A binder for this phage tail protein from Sphingomonadales must fit a mixed surface, where helices, strand and loops place greasy side chains beside acidic ones and exposed backbone. The problem is to decide where to offer hydrocarbon, a hydrogen bond or a charge. Structures and changes in binding here are all predicted, not measured.

Target: METPDPNQPQTDLQAQPEKAPVLEHVPLQEPIRRGTQVIASIDVRKPKAKELRGLTLQAIQQGEVNTMIALIPRITVPPLLPHEVEEMDPADLLSLGGAISGFFYTSADKEMLAKVLGQIEQETPNS

Starting binder, 63 residues with two helices facing the target: SEEESEEERRREIRRASLKYQMQRSPAQAFQRFRESGGNSEEDEERLFEEIKEIVKKYYKLMQ

The predicted pose of the binder on its target:
Amino acid sequence: METPDPNQPQTDLQAQPEKAPVLEHVPLQEPIRRGTQVIASIDVRKPKAKELRGLTLQAIQQGEVNTMIALIPRITVPPLLPHEVEEMDPADLLSLGGAISGFFYTSADKEMLAKVLGQIEQETPNS
Amino acid sequence: SEEESEEERRREIRRASLKYQMQRSPAQAFQRFRESGGNSEEDEERLFEEIKEIVKKYYKLMQ
Repeated sequence: METPDPNQPQTDLQAQPEKAPVLEHVPLQEPIRRGTQVIASIDVRKPKAKELRGLTLQAIQQGEVNTMIALIPRITVPPLLPHEVEEMDPADLLSLGGAISGFFYTSADKEMLAKVLGQIEQETPNS
Repeated sequence: SEEESEEERRREIRRASLKYQMQRSPAQAFQRFRESGGNSEEDEERLFEEIKEIVKKYYKLMQ
């Protein structure tokens, strides 16, 4: 018998303050219509490992269409349906792919980007 | 007016598009570097210069 007591209050998840999820806001060129509802922008959150299952980092970084159709519904707010992604304006699909790409920078990548930005700002400091 | 609102929306979309192009281009360069197996300081210097040129291009456009 190894079923934990299911009536326990949620003490297991109180140990860490939950940080707000990192969301990328993507305005759409072609709003998605669901009857009377119009979706003019989409928030994309950083995927968890379970949402990457079956997908490759290379396909995600390249914005491979079948991979985007599989991934986008799992990580968008509101969750998009696969057929909505299949019918999405190509420019909007590229924008979502770009937003997703940003989630996969390693710490080393971020450090190099920070150094690059620092040099550029020193070279063009005017406002 | 309606023309000013639509123009602001178009500018917002354009800024977002440039932002995401800026994110994708460095990501692709980092990925190519990892796939090449490069790990020398010479390879990293070359990557740094490539990333700098990409970011300068978009940094200027976002002004």

Each design edits the template, meaning the best binder so far. Edited residues always belong to the binder.

## Design 1: Arg24Leu

Arg24, in the first helix, hydrogen-bonds to the backbone of the target's Gln62. Is Arg24Leu expected to increase affinity?

Result: Yes, an increase is expected, and this becomes the template. Leucine packs against the target's Leu94, Gly97 and Gly98. Glycines leave the helix surface open, and covering it with hydrocarbon probably outweighs the lost hydrogen bond.

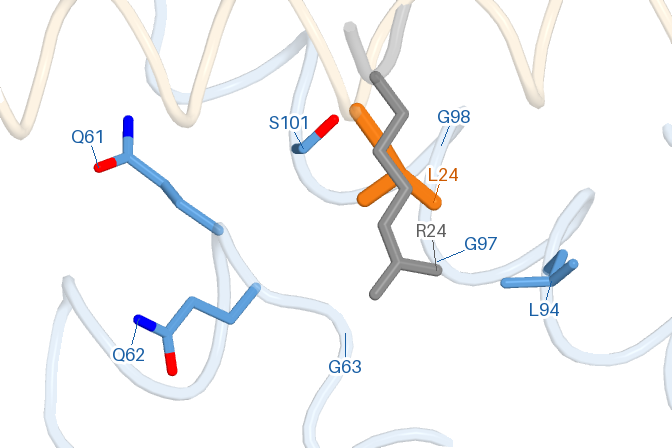
Arg24Leu near the target's Gln62, Leu94, Gly97 and Gly98, with the old side chain gray, the new one orange and target residues blue. Throughout, dashed lines are the polar contacts of just the one model drawn; the text goes by what most predictions agree on, which may be fewer bonds.

## Design 2: Leu47Gln

Leu47, in the second helix, rests on the target's Met112. How does Leu47Gln compare with the template?

Result: It probably underperforms. Glutamine still reaches Met112, but a polar amide is likely a poorer partner for that greasy side chain.

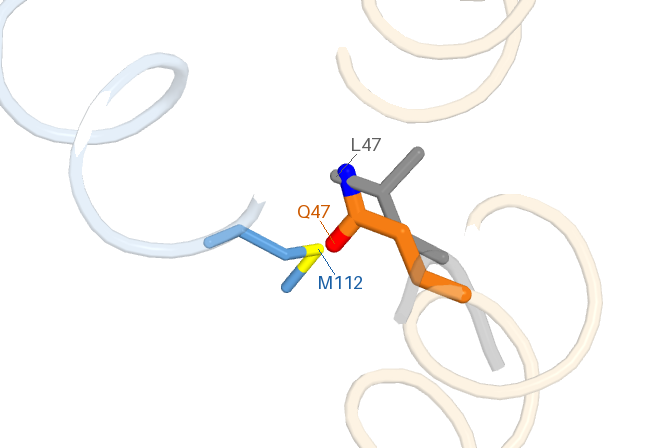
Leu47Gln beside the target's Met112.

## Design 3: Tyr20Phe and Ile51Thr

Tyr20 hydrogen-bonds to the target's Glu24 and His25 backbone, and packs against Val26, Ser95, Gly98 and Ala99. Ile51 touches the target's Val116. With Tyr20Phe and Ile51Thr, does the binder hold on as well?

Result: No, it is predicted to hold less well. Phenylalanine keeps most of the packing but loses both hydrogen bonds, while threonine brings a hydroxyl to nonpolar Val116. Either could be responsible.

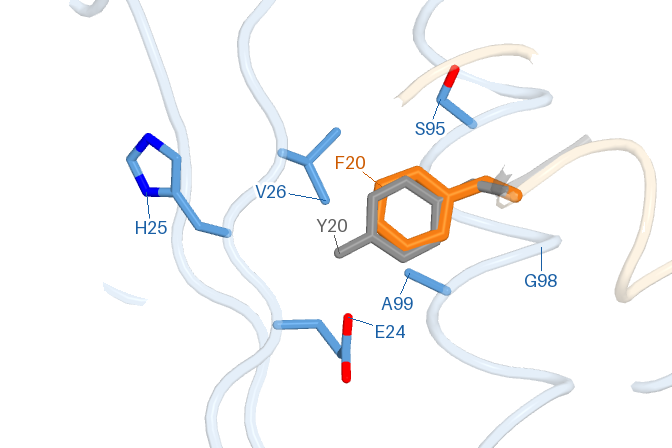
Tyr20Phe among the target's Glu24, His25, Val26, Ser95, Gly98 and Ala99.

## Design 4: Arg34Leu

Arg34, in the first helix, forms a salt bridge with the target's Asp109. What is the likely effect of Arg34Leu?

Result: Likely a large loss in binding, and the model can no longer place the binder reliably. Leucine cannot pair with a carboxylate, so the salt bridge may be an anchor.

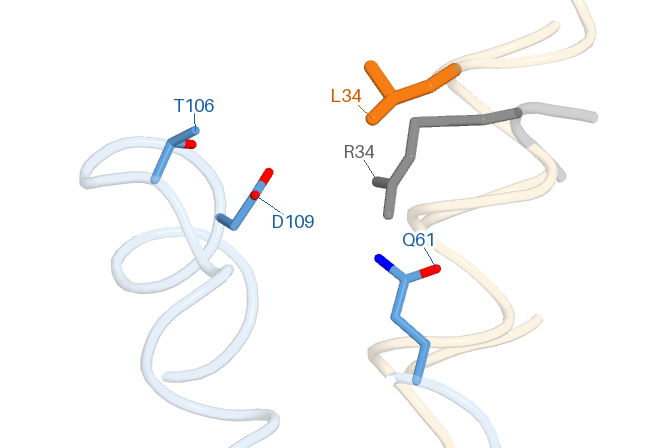
Arg34Leu near the target's Gln61, Thr106 and Asp109.

## Design 5: Phe30Trp and Phe48His

Phe30 packs against the target's Tyr105, Asp109, Met112 and Leu113, and Phe48 against Met112, Lys115, Val116 and Gln119. Should Phe30Trp with Phe48His raise affinity?

Result: No; a large decrease is expected, with no dependable binding arrangement. Tryptophan may be too bulky or histidine too polar, but their effects cannot be separated.

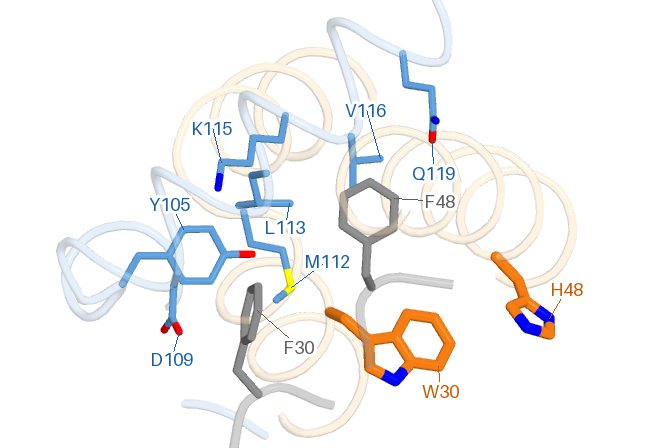
Phe30Trp and Phe48His, laid onto the earlier pose, near the target's Tyr105, Met112, Leu113 and Val116.

## Design 6: Gln23Arg

Gln23 touches the target's Gly98 and hydrogen-bonds to its backbone, while its own backbone bonds to the target's Tyr105. How does Gln23Arg fare against the template?

Result: It probably matches the template and is not kept. Arginine trades the Gly98 hydrogen bond for a salt bridge to the target's Glu24, apparently an even exchange.

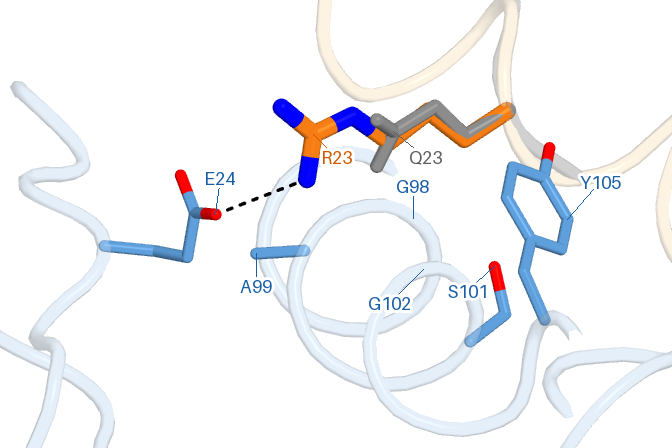
Gln23Arg near the target's Glu24, Gly98 and Tyr105.

## Design 7: Gln23Glu

The template still has Gln23 against the target's Gly98 and Tyr105. Does the Gln23Glu variant hold on as well?

Result: No, its predicted grip is weaker. Only the backbone bond to Tyr105 survives. Unlike glutamine or arginine, glutamate cannot donate a side-chain hydrogen bond, and the target's Glu24 may repel it.

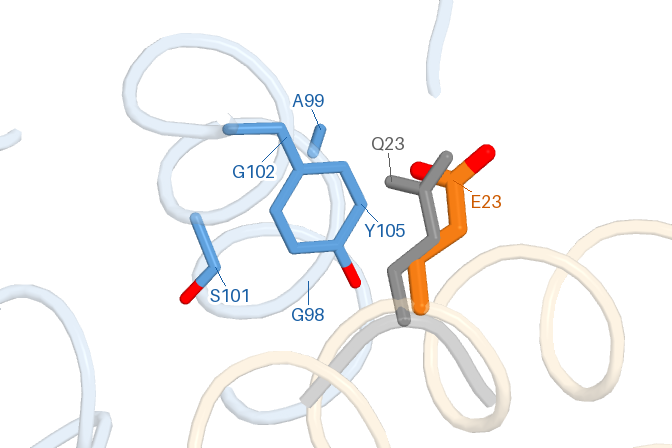
Gln23Glu near the target's Gly98 and Tyr105.

## Design 8: Ile13Val

Ile13 lies against Pro27 and Gln29 of the target. What is Ile13Val likely to do?

Result: Likely no real change, so isoleucine stays. Valine keeps both contacts, suggesting that the extra carbon contributes little.

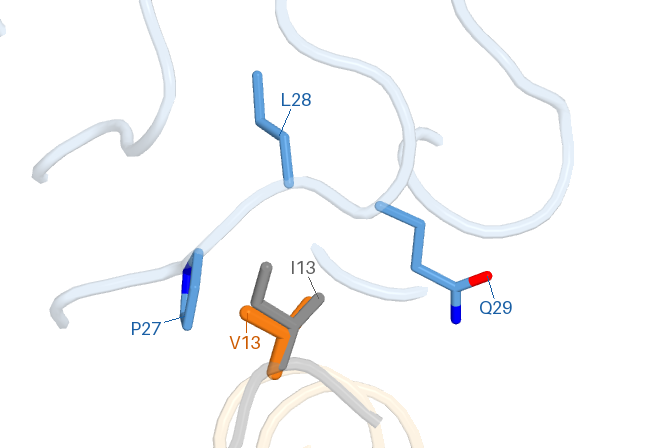
Ile13Val beside the target's Pro27, Leu28 and Gln29.

## Design 9: Gln31Tyr

Gln31 only grazes the target's Gln61. Is Gln31Tyr expected to increase affinity?

Result: No; little change is expected, and the template stands. The ring packs against the target's Gln58 and Gln61, but covering these polar residues seems to earn little.

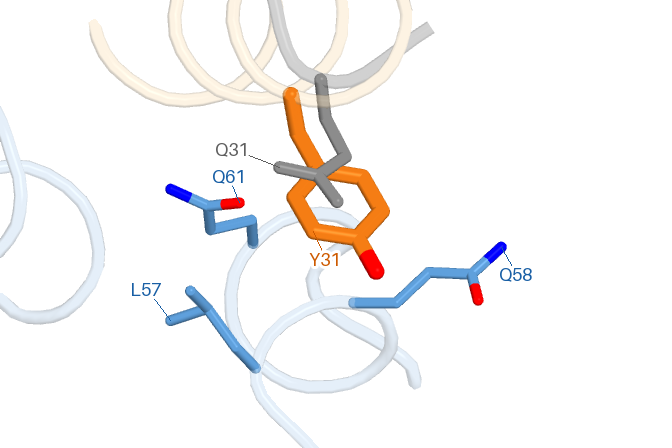
Gln31Tyr near the target's Leu57, Gln58 and Gln61.

## Design 10: Ala27Pro and Phe30Tyr

Ala27 touches the target's Tyr105, which Phe30 shares along with Asp109, Met112 and Leu113. How does Ala27Pro with Phe30Tyr compare with the template?

Result: It probably underperforms badly, and its position on the target is uncertain. Proline removes a backbone hydrogen-bond donor and can distort a helix, while tyrosine adds a hydroxyl to a largely greasy site. Either might be the cause.

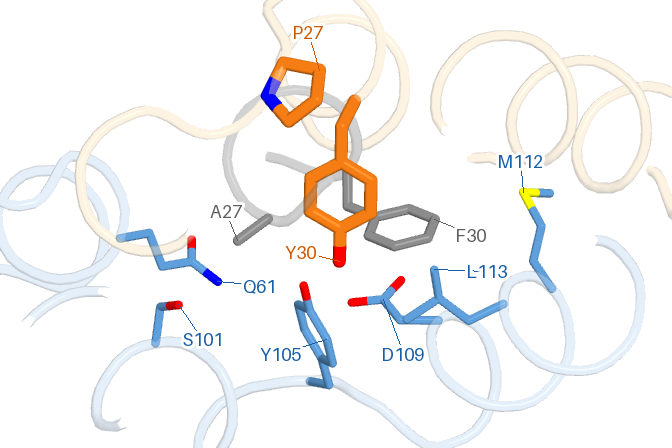
Ala27Pro and Phe30Tyr, laid onto the earlier pose, near the target's Tyr105, Asp109, Met112 and Leu113.

## Design 11: Gln21Thr and Lys56Phe

Gln21 hydrogen-bonds to the target's Ser95 and Ala91 backbone and touches Leu94. Lys56 rests on the target's Ile120. With Gln21Thr and Lys56Phe, does the binder hold on as well?

Result: No, the modelled hold is weaker. Threonine just brushes Ser95, and phenylalanine keeps the Ile120 contact. The lost hydrogen bonds are a plausible cause, though neither edit is tested alone.

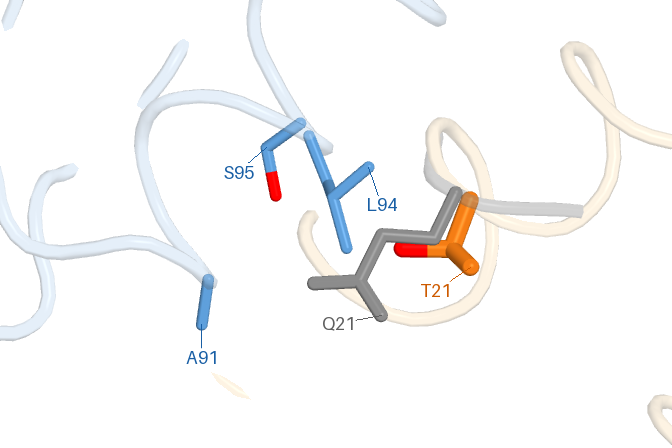
Gln21Thr near the target's Ala91, Leu94 and Ser95.

## Design 12: Leu24Ile

Leu24 covers the target's Leu94, Gly97 and Gly98. What is the likely effect of Leu24Ile?

Result: Likely a gain in binding, and this becomes the template. Isoleucine packs against Leu94 and Gly98 without adding a partner, so the contacts do not explain the gain. Its branching may fit the surface better.

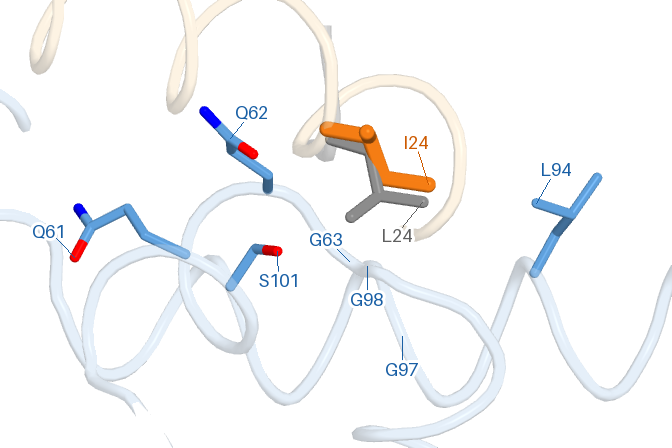
Leu24Ile near the target's Leu94, Gly97 and Gly98.

## Design 13: Ala16Ser and Pro26Asn

Ala16 sits on the target's Pro27, and Pro26 lightly touches the target's Tyr105 and Leu113. Should Ala16Ser with Pro26Asn raise affinity?

Result: Yes, an increase is expected, and both edits enter the template. Each new residue keeps its predecessor's contacts. Elsewhere, binder Arg9 regains a hydrogen bond to the target's Leu28 backbone and binder Tyr59 meets Leu117, while some other packing is lost. A subtle repositioning may be responsible, but neither edit can be credited alone.

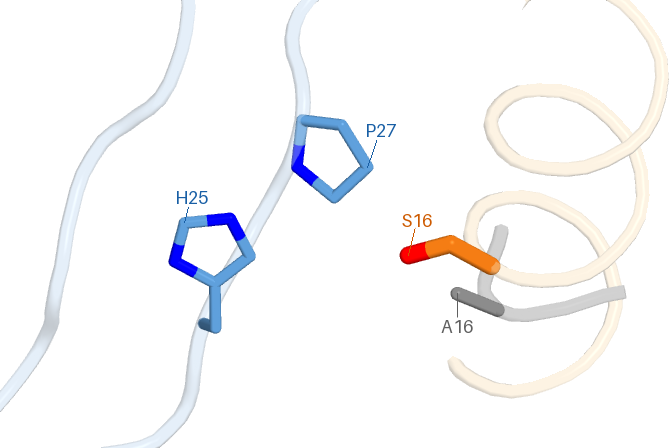
Ala16Ser beside the target's His25 and Pro27.

## Design 14: Ala27Ser

Ala27 now only skims the target's Gln61, Ser101 and Tyr105. How does Ala27Ser fare against the template?

Result: It probably underperforms by a wide margin. The binder adopts a different pose, in which serine has no lasting target contact. The old, light contacts hardly explain this; perhaps the space suits a methyl group but cannot satisfy a hydroxyl.

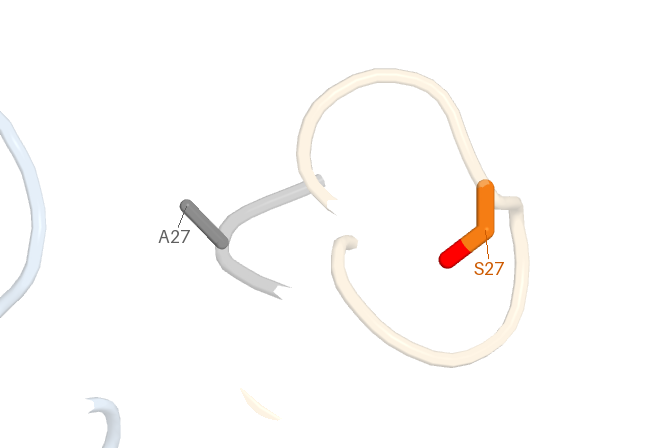
Ala27Ser, with the old binder laid onto the new pose and no target residue close enough to draw.

## Design 15: Ile51Met

Ile51 packs against the target's Val116. Does the Ile51Met variant hold on as well?

Result: Yes, about as well in the prediction, and isoleucine stays. Methionine also reaches the target's Met112 and Leu113, but binder Lys52 loses its Val116 contact and its hydrogen bond to Gln119, which may cancel the benefit.

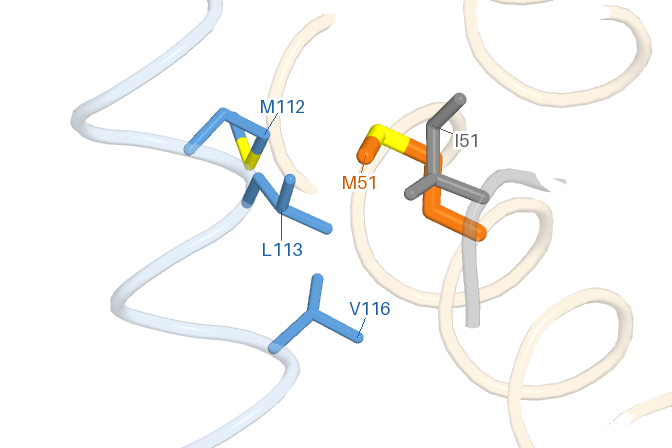
Ile51Met near the target's Met112, Leu113 and Val116.

## Design 16: Phe48Tyr

Phe48 lies across the target's Met112, Lys115, Val116 and Gln119. What is Phe48Tyr likely to do?

Result: Likely no real change, and the edit is not kept. Tyrosine loses Gln119, as does the hydrogen bond from binder Lys52, but the remaining ring packing appears sufficient.

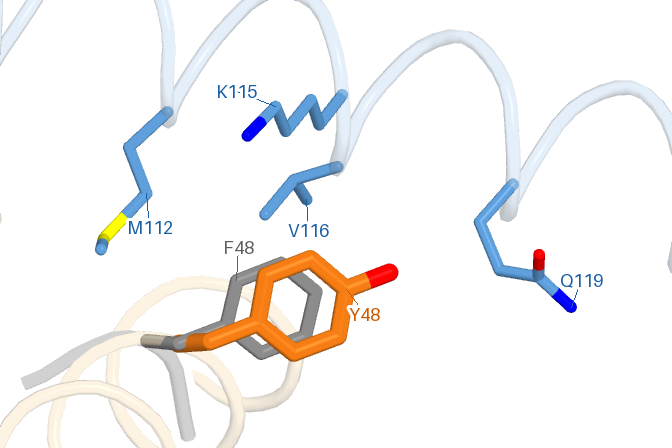
Phe48Tyr near the target's Met112, Lys115, Val116 and Gln119.

## What the target wants

The best binder is design 13, carrying Ala16Ser, Arg24Ile and Pro26Asn. It is predicted to bind far better than the start, with a confidently modelled interface.

Final binder: SEEESEEERRREIRRSSLKYQMQISNAQAFQRFRESGGNSEEDEERLFEEIKEIVKKYYKLMQ

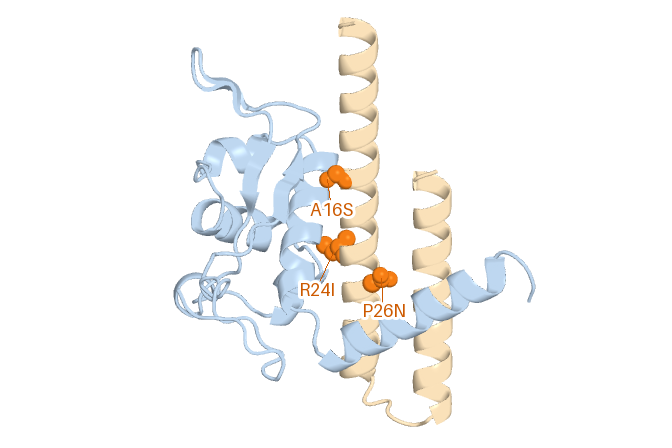
The final complex, with the target pale blue, the binder pale orange and side chains that differ from the start as orange spheres.

On the binder's first helix, the predictions favor a branched hydrophobic residue at 24, preferably isoleucine, over the target's Leu94 and Gly98. They also favor arginine at 34 facing Asp109, alanine at 27, and a hydrogen-bond donor at 23. Paired edits give more tentative support to Ser16 with Asn26, to the hydrogen-bonding Tyr20 and Gln21, and to Phe30 against the target's Tyr105 and Met112.

On the second helix, they favor nonpolar cover for the target's Met112 and Val116: leucine at 47, phenylalanine or tyrosine at 48, and isoleucine or methionine at 51.

The edits to avoid, by these predictions, are leucine at 34, serine at 27, glutamate at 23 and glutamine at 47. Extra contacts alone, as at 31 and 51, bring no expected gain.